Substitutions in a nanobody against nascent polypeptide-associated complex protein

The target is nascent polypeptide-associated complex protein: MFGGGGMNPRKMQQMMEQMGIDVDELDATEVVISLDDGTEVVFSDPDVTKMDARGQETYQVLGDPVERDAADAIEAAPADDSDDTDDDDAIPQGDVDIVVQRASVPEDEAREALEAADGDLAAAIDHVDE

The starting nanobody, numbered sequentially along the chain: QVQLQESGGGLVQAGGSLRLSCAASGRTDSLMLLGWFRQAPGKEREFVAAVLLVLDRLYYADSVKGRFTISRDNAKNTVFLQMNSLKPEDTAVYYCAGVEVPTRRKRLQWTDYWGKGTQVTVSS

A model of the two together, with the target as the first chain:
């Protein structure tokens, strides 16, 4: 009967337990693998399964990863830290850092440019990058 | 979708040897276990041997330890069962079976695949 069909799920679980195999799903939002050449392999919203076989742990990560340079990751993903500031006019530090990096200007000058451009990052960069 | 195909069954006298093979095809990257079960007439299917693929860890039923050896080729899509010192009680249909790594889409339920089986008959 089961030669063409599946095995009873309860019996399958019992067999895995007898083999000492324990499997668990991890609710990961991201997996980052940092390589020794300075690149990162990044999985967004992956399926992560942890397997423990008598004390030896493995993790399977399924998804569509992208590669990025670790230096670019710091530059490309400044935290958009919009945490609970009481000031609606507050300019995000991430935007200031982008202007500093892109236009090679001090932070004070970058902040002034963003204020003059009403927080428009592209306009602030153009304004400073004479 | 994984497809499993067994070969190597047959008739052999007690004390003899047979080698079964199971070729896996399709989306085999999702398999965590690949191995063998058997079912004798009038009996429930029983586990024989398996490889935990990610760790190359081998598992054997007590009834076959020391007589059967599971192995796989370098491509890791084929497993073999070397059956030595065969006994009449080893007579059964031998099934290749594969088990997938559970995922959240499958709610951590086991997904298993089975071949059609190959007959092994050991005469006295």

All the structures and binding effects here come from computed predictions, not measurements.

One would expect the R57Y+R105H+W110I mutant to bind more tightly than the starting design. In CDR2, Arg57 hydrogen-bonds to the target's Ala53 and Gln56. Tyr57 instead lays its ring against Ala53, Arg54 and Gln56, and the binder's Leu58 and Tyr59 also pick up Arg54. In CDR3, His105 brushes the target's Glu25 and Asp47, where Arg105 has no stable contact. Ile110 is smaller than tryptophan and keeps target Met12 and Gln13, but gives up Met16, Val23 and a hydrogen bond. Better CDR2 packing may outweigh that loss, though no substitution is tested alone. This becomes the running best.

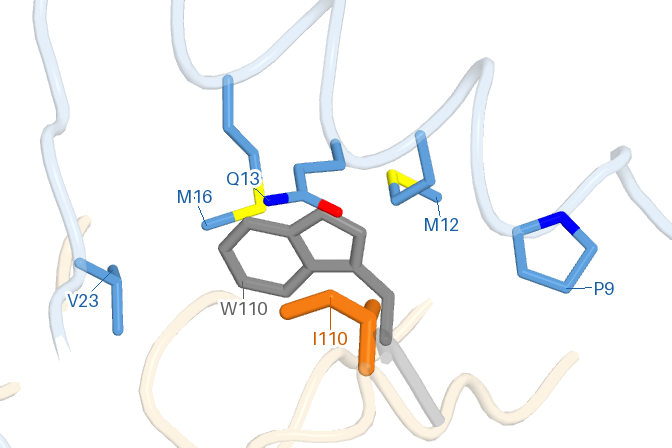
W110I near target Met12, Gln13, Met16 and Val23, with the old side chain gray, the new one orange and target residues blue. In every panel, a dashed line is a polar contact in that particular model; the discussion ignores those that don't recur across predictions.

The T103S+K106H+L108Y mutant is predicted to engage the target about as strongly as the running best. Ser103 and His106 only graze the target's Glu25, and Tyr108 trades leucine's packing on target Val23 for light contact with Gln13 and Glu25. A new salt bridge from binder Arg107 to target Asp27 may compensate. These CDR3 substitutions are not kept.

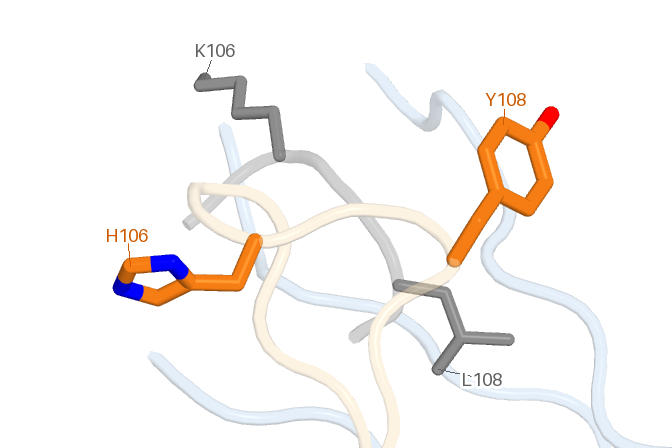
L108Y and K106H, with the old binder laid onto the new pose and no target residue close enough to draw.

L55R+Y57H is likely a setback for predicted binding. Leu55 sits against the target's Met51, Gln56 and Thr58, while arginine loses the methionine and only skims the other two. His57 hydrogen-bonds to Gln56 but no longer covers Ala53 or Arg54. This patch seems to reward nonpolar coverage more than an added polar bond, and the running best stands.

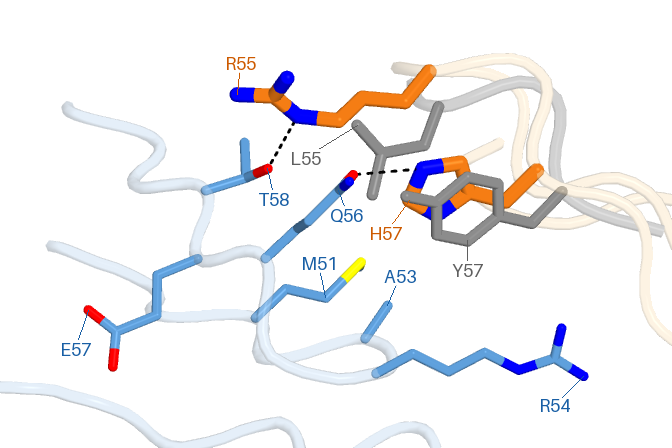
Y57H and L55R beside target Met51, Ala53, Arg54, Gln56 and Thr58.

Note on D29S+D112S: predicted binding goes up. Position 29 in CDR1 has no lasting contact either way, and position 112 in CDR3 stays at the fringe of the target's Met7 and Met12. Elsewhere, binder Glu44 gains a salt bridge to target Lys11, and binder Pro102 a backbone hydrogen bond to target Thr49. The contacts at the substituted sites don't explain the gain, though shedding two negative charges could help against an acidic target. Both serines join the running best.

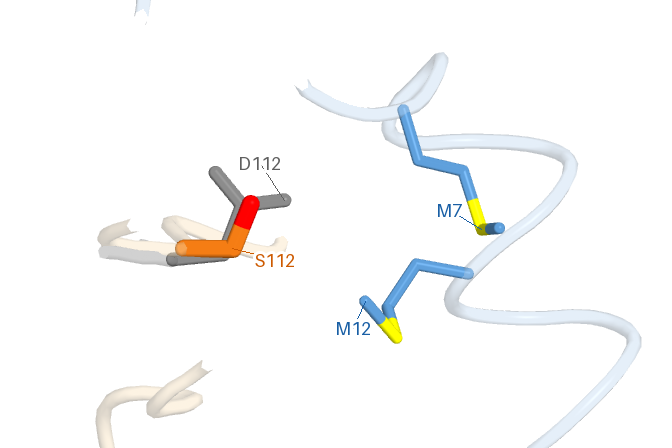
D112S next to target Met7 and Met12.

Basically, L33E+V101I+L108P pushes predicted binding sharply downward. In the running best, Leu33 of CDR1 rests on the target's Met16 and Ile21, Val101 on Thr49 and Gln60, and Leu108 on Glu25. The mutant cannot be placed reliably, so its contacts are unknown. A carboxylate on a greasy patch and a proline constraining CDR3 are both plausible causes. It is discarded.

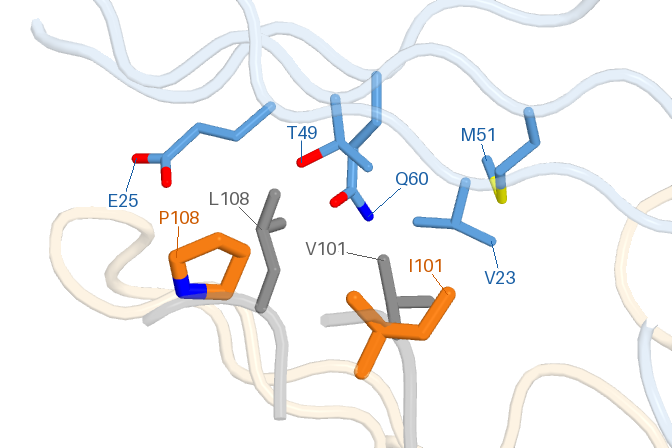
V101I and L108P with target Val23, Glu25, Thr49, Met51 and Gln60.

Introducing L33G+Y57F is predicted to lower binding drastically, and no trustworthy binding arrangement emerges. Glycine removes the side chain that meets the target's Met16 and Ile21, while phenylalanine removes only a hydroxyl from the ring lying on Ala53, Arg54 and Gln56. I suspect the larger change at 33, but the two are not separated. Neither is kept.

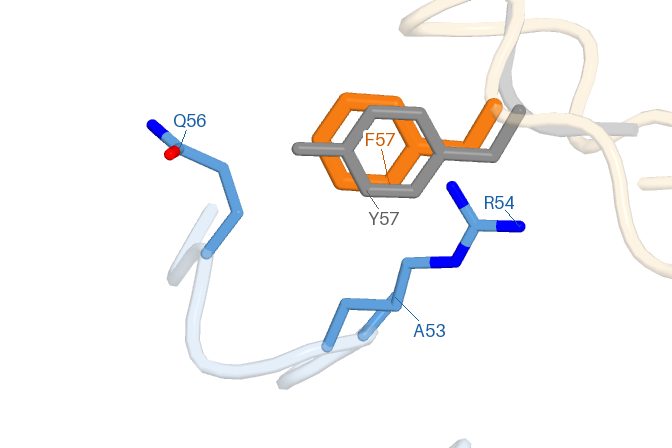
Y57F against target Ala53, Arg54 and Gln56.

One would expect L58F+V99Y+I110L to bind more weakly than the running best. Phe58 preserves the backbone hydrogen bond to the target's Arg54, and Tyr99 reaches Met12 just as valine does, so the extra bulk finds no new partner. Leu110 shifts from target Met12 and Gln13 to Pro9, and the binder's Trp114 also loses Met12. A looser fit around that methionine may be the cost. The mutant is dropped.

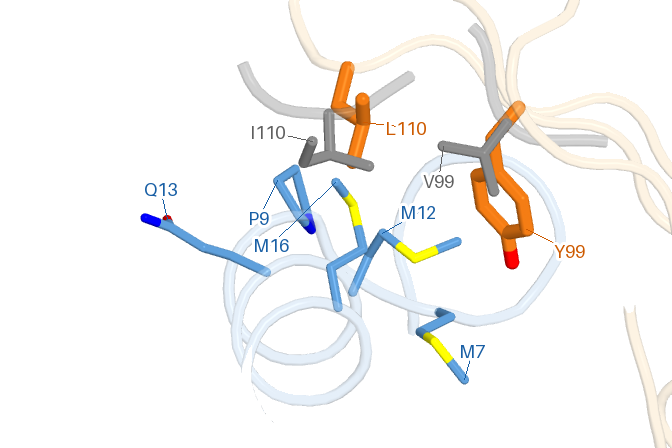
I110L and V99Y near target Met7, Pro9, Met12, Gln13 and Met16.

The L33A+T103Y mutant is predicted to engage the target less strongly than the running best. Alanine is too short to hold the target's Met16 and Ile21. Tyr103 settles on target Leu62, replacing threonine's faint contacts with Asp47, Thr49, Gln60 and Leu62. Together with the glutamate and glycine mutants, this suggests that position 33 needs a sizeable hydrophobic side chain, although each carries other substitutions. The running best is unchanged.

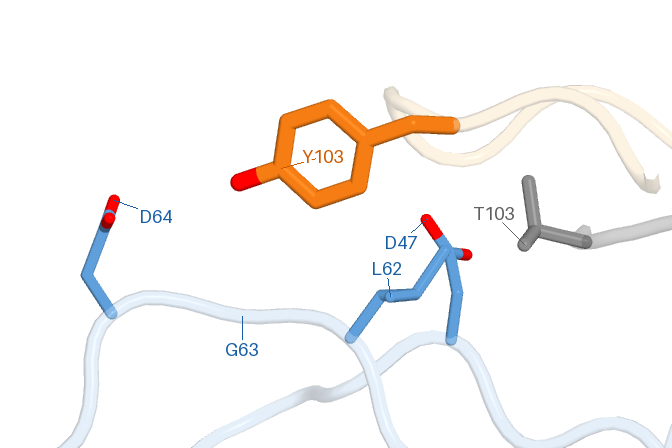
T103Y near target Asp47 and Leu62, with the old binder laid onto the new pose.

P102V is likely an improvement in predicted binding. Pro102 contacts the target's Val23 and makes a backbone hydrogen bond to Thr49, whereas valine moves onto Leu62. Its CDR3 neighbors rearrange: Val101 leaves target Thr49 for Val23, and Thr103 packs against Glu25 and Asp47. Removing the proline ring probably frees the loop to fit this stretch of strand better. The gain belongs to this one substitution, which enters the running best.

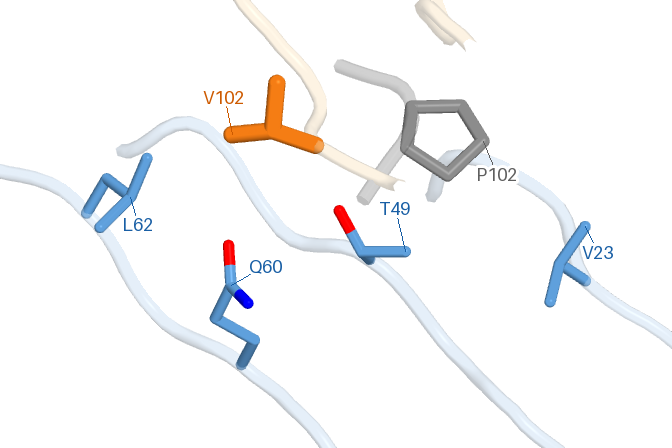
P102V with target Val23, Thr49, Gln60 and Leu62.

Note on L52V: predicted binding stays put. The shorter, branched side chain in CDR2 keeps the target's Met51 and adds Ile21. Either aliphatic residue seems adequate here, and the extra contact brings no evident benefit, so Leu52 stays.

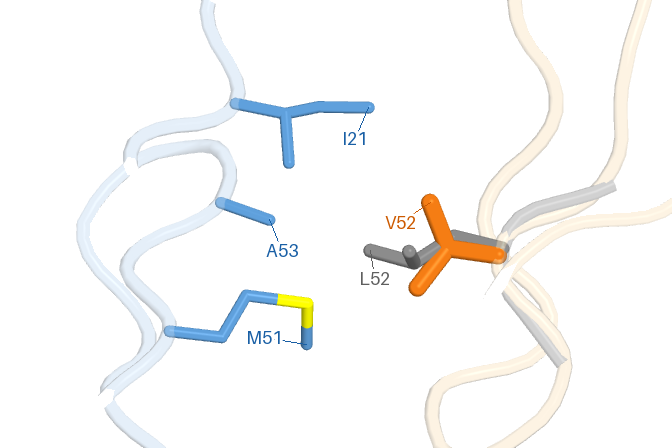
L52V beside target Ile21, Met51 and Ala53.

Basically, L58Y+L108S pushes predicted binding downward. Tyr58 makes the same backbone hydrogen bond to the target's Arg54 as leucine does. Leu108 now spans target Val23, Asp24 and Glu25, and serine exchanges that packing for hydrogen bonds to Glu25 alone. That looks like a poor trade, but both mutants with a ring at 58 fare worse, so the tyrosine may contribute. Both leucines remain.

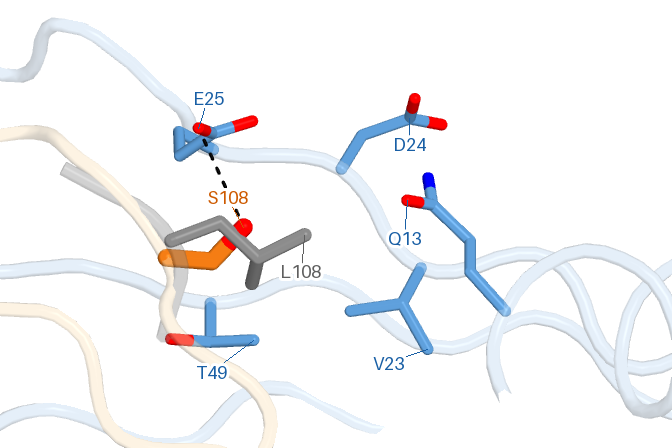
L108S near target Val23, Asp24 and Glu25.

Introducing L52I+L55F+Y57M is expected to lower binding. Locally, little seems lost: Ile52 adds the target's Ile21, Phe55 adds Glu57, and Met57 keeps all of tyrosine's partners. In CDR1, however, Met32 loses target Val23, and Leu33 loses Met16 and Ile21. Reshaping CDR2 may ease the neighboring loop off its hydrophobic patch, so the running best holds.

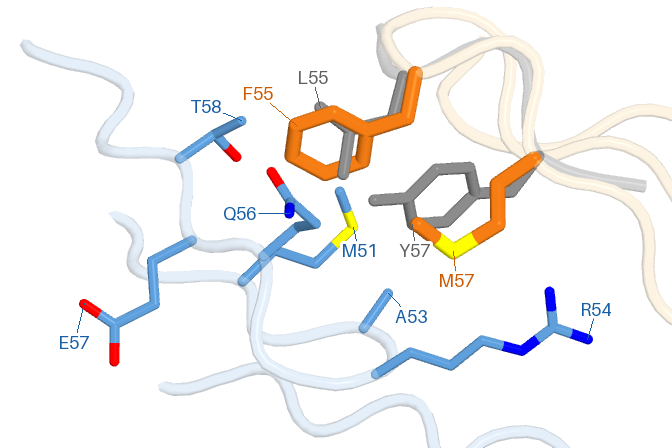
L55F and Y57M against target Met51, Ala53, Arg54, Gln56, Glu57 and Thr58.

One would expect K106R to bind about as tightly as the running best. With CDR3 in its current arrangement, Lys106 forms a salt bridge with the target's Asp45 and hydrogen-bonds to the backbones of Ala28 and Pro46, while its own backbone bonds to Asp47. Arginine keeps all of this except the Pro46 bond. Either positive side chain appears to suit this acidic spot, and lysine is retained.

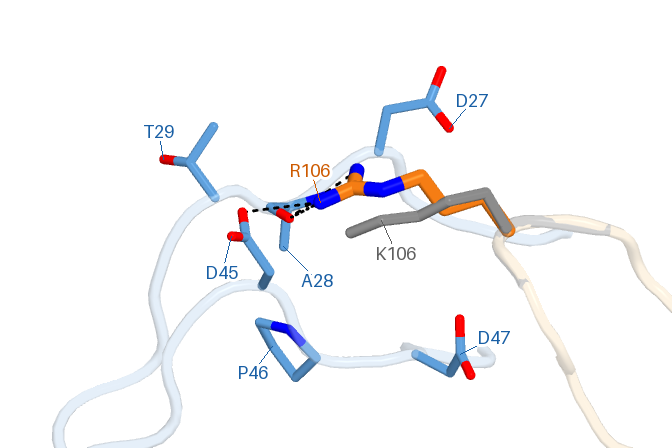
K106R with target Ala28, Asp45, Pro46 and Asp47.

The Y59V+L108A mutant is predicted to engage the target far less strongly than the running best. Tyr59 bridges the target's Met19, Ile21 and Arg54, but valine reaches only Met19. Ala108 holds on to target Glu25 and loses Val23 and Asp24. The binder's Leu33 also comes away from Met16 and Ile21. Shrinking both side chains probably strips too much cover from the hydrophobic surface, and the mutant is set aside.

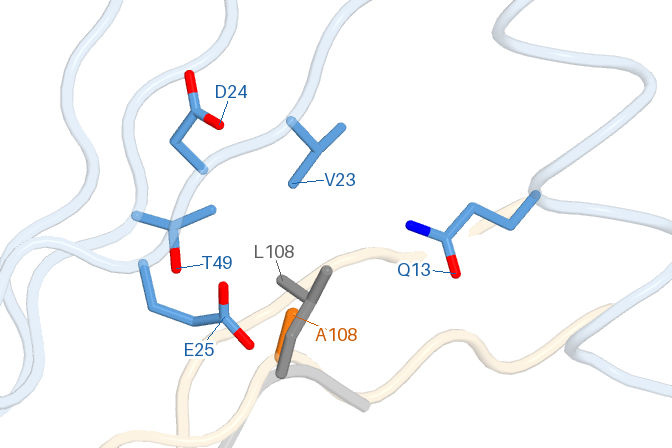
L108A near target Val23, Asp24 and Glu25.

D56G+R104L is likely a wash for predicted binding. Position 56 in CDR2 makes no persistent contact as aspartate or glycine. Arg104, which forms salt bridges with the target's Asp45 and Asp47 in the starting design, now only brushes Asp47 and Leu62, and leucine does the same. Both sites look peripheral at this stage, and neither substitution is adopted.

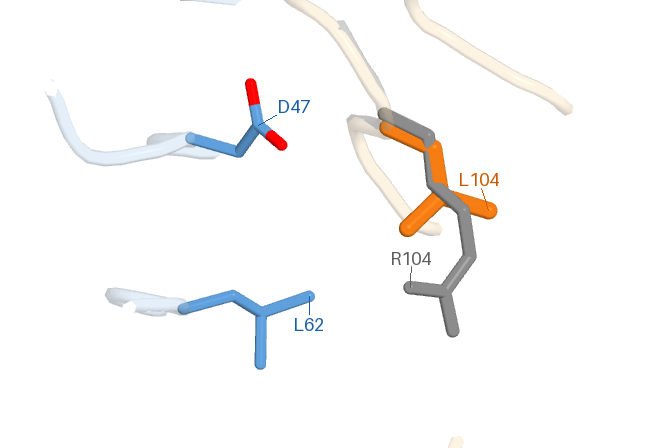
R104L beside target Asp47 and Leu62.

Note on S30I: predicted binding stays about level. Neither side chain at this CDR1 position makes lasting contact with the target, so the added hydrophobic surface presumably has nothing to bury itself against. Ser30 stays.

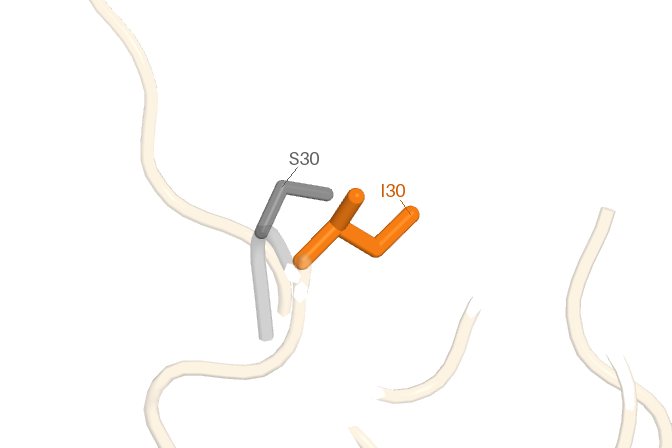
S30I, with no target residue close enough to draw.

Basically, Y57S+R104E+I110E pushes predicted binding steeply downward. Ser57 only grazes the target's Gln56, abandoning Ala53 and Arg54, and binder Leu58 loses its backbone bond to Arg54. Glu104 brings a negative charge near target Asp47. Glu110 replaces isoleucine's packing on target Met12 and Gln13 with weak contact along that helix. Lost packing and poorly placed charge could both contribute, and none of it is kept.

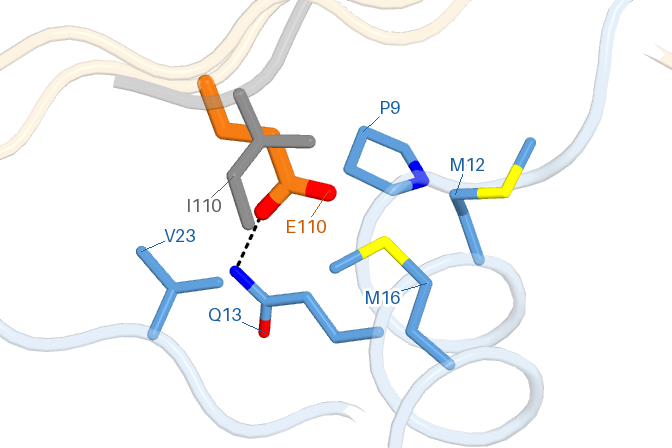
I110E near target Met12, Gln13 and Met16.

Introducing M32N is predicted to leave binding essentially intact. Asparagine keeps the target's Met51 but loses Val23, and the binder's Phe37 loses target Met15. Position 32 seems to tolerate a smaller polar residue, perhaps because binder Val101 and Leu108 also cover Val23. Met32 is retained.

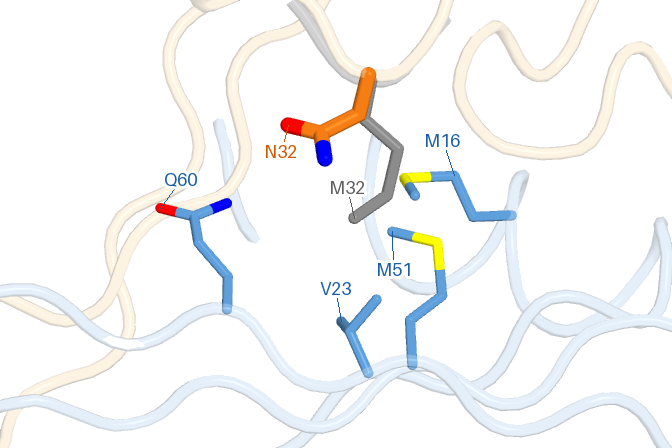
M32N with target Met16, Val23, Met51 and Gln60.

The best design overall carries D29S+R57Y+P102V+R105H+W110I+D112S. It is predicted to bind far better than the start, with a confidently modelled interface.

Its sequence is: QVQLQESGGGLVQAGGSLRLSCAASGRTSSLMLLGWFRQAPGKEREFVAAVLLVLDYLYYADSVKGRFTISRDNAKNTVFLQMNSLKPEDTAVYYCAGVEVVTRHKRLQITSYWGKGTQVTVSS

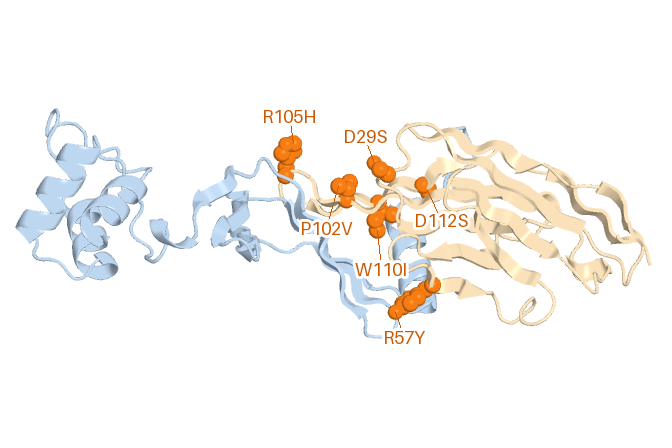
The whole final complex, with the target pale blue, the binder pale orange and side chains that differ from the start as orange spheres.

The predictions favor a binder that covers the target's methionine-rich N-terminal region with nonpolar side chains. The binder's Leu33 lies on Met16 and Ile21, Tyr59 on Met19 and Ile21, and Val99 and Ile110 on Met12. Framework residues Phe37, Phe47 and Trp114, never varied here, add cover over Met7, Met12, Met15 and Met19. Around the target's Met51 to Thr58, the preference is for leucine or valine at binder position 52, leucine at 55 and tyrosine at 57, with Leu58 bonding to Arg54 through its backbone.

In CDR3, the predictions favor valine over proline at 102, facing the target's Leu62, with Thr103 and His105 hydrogen-bonding along target Asp47 to Thr49. They also support lysine or arginine at 106 for target Asp45, and a large side chain such as leucine at 108 for Val23 to Glu25. Serines at 29 and 112 are favored as a pair, while positions 30, 32 and 56 look tolerant.

The things to avoid are shrinking binder positions 33, 57, 59 or 108, putting charge on the hydrophobic contacts at 33, 55 or 110, and adding acid near the target's Asp47. Those warnings all come from combined substitutions, so they are firmer as a pattern than for any single position.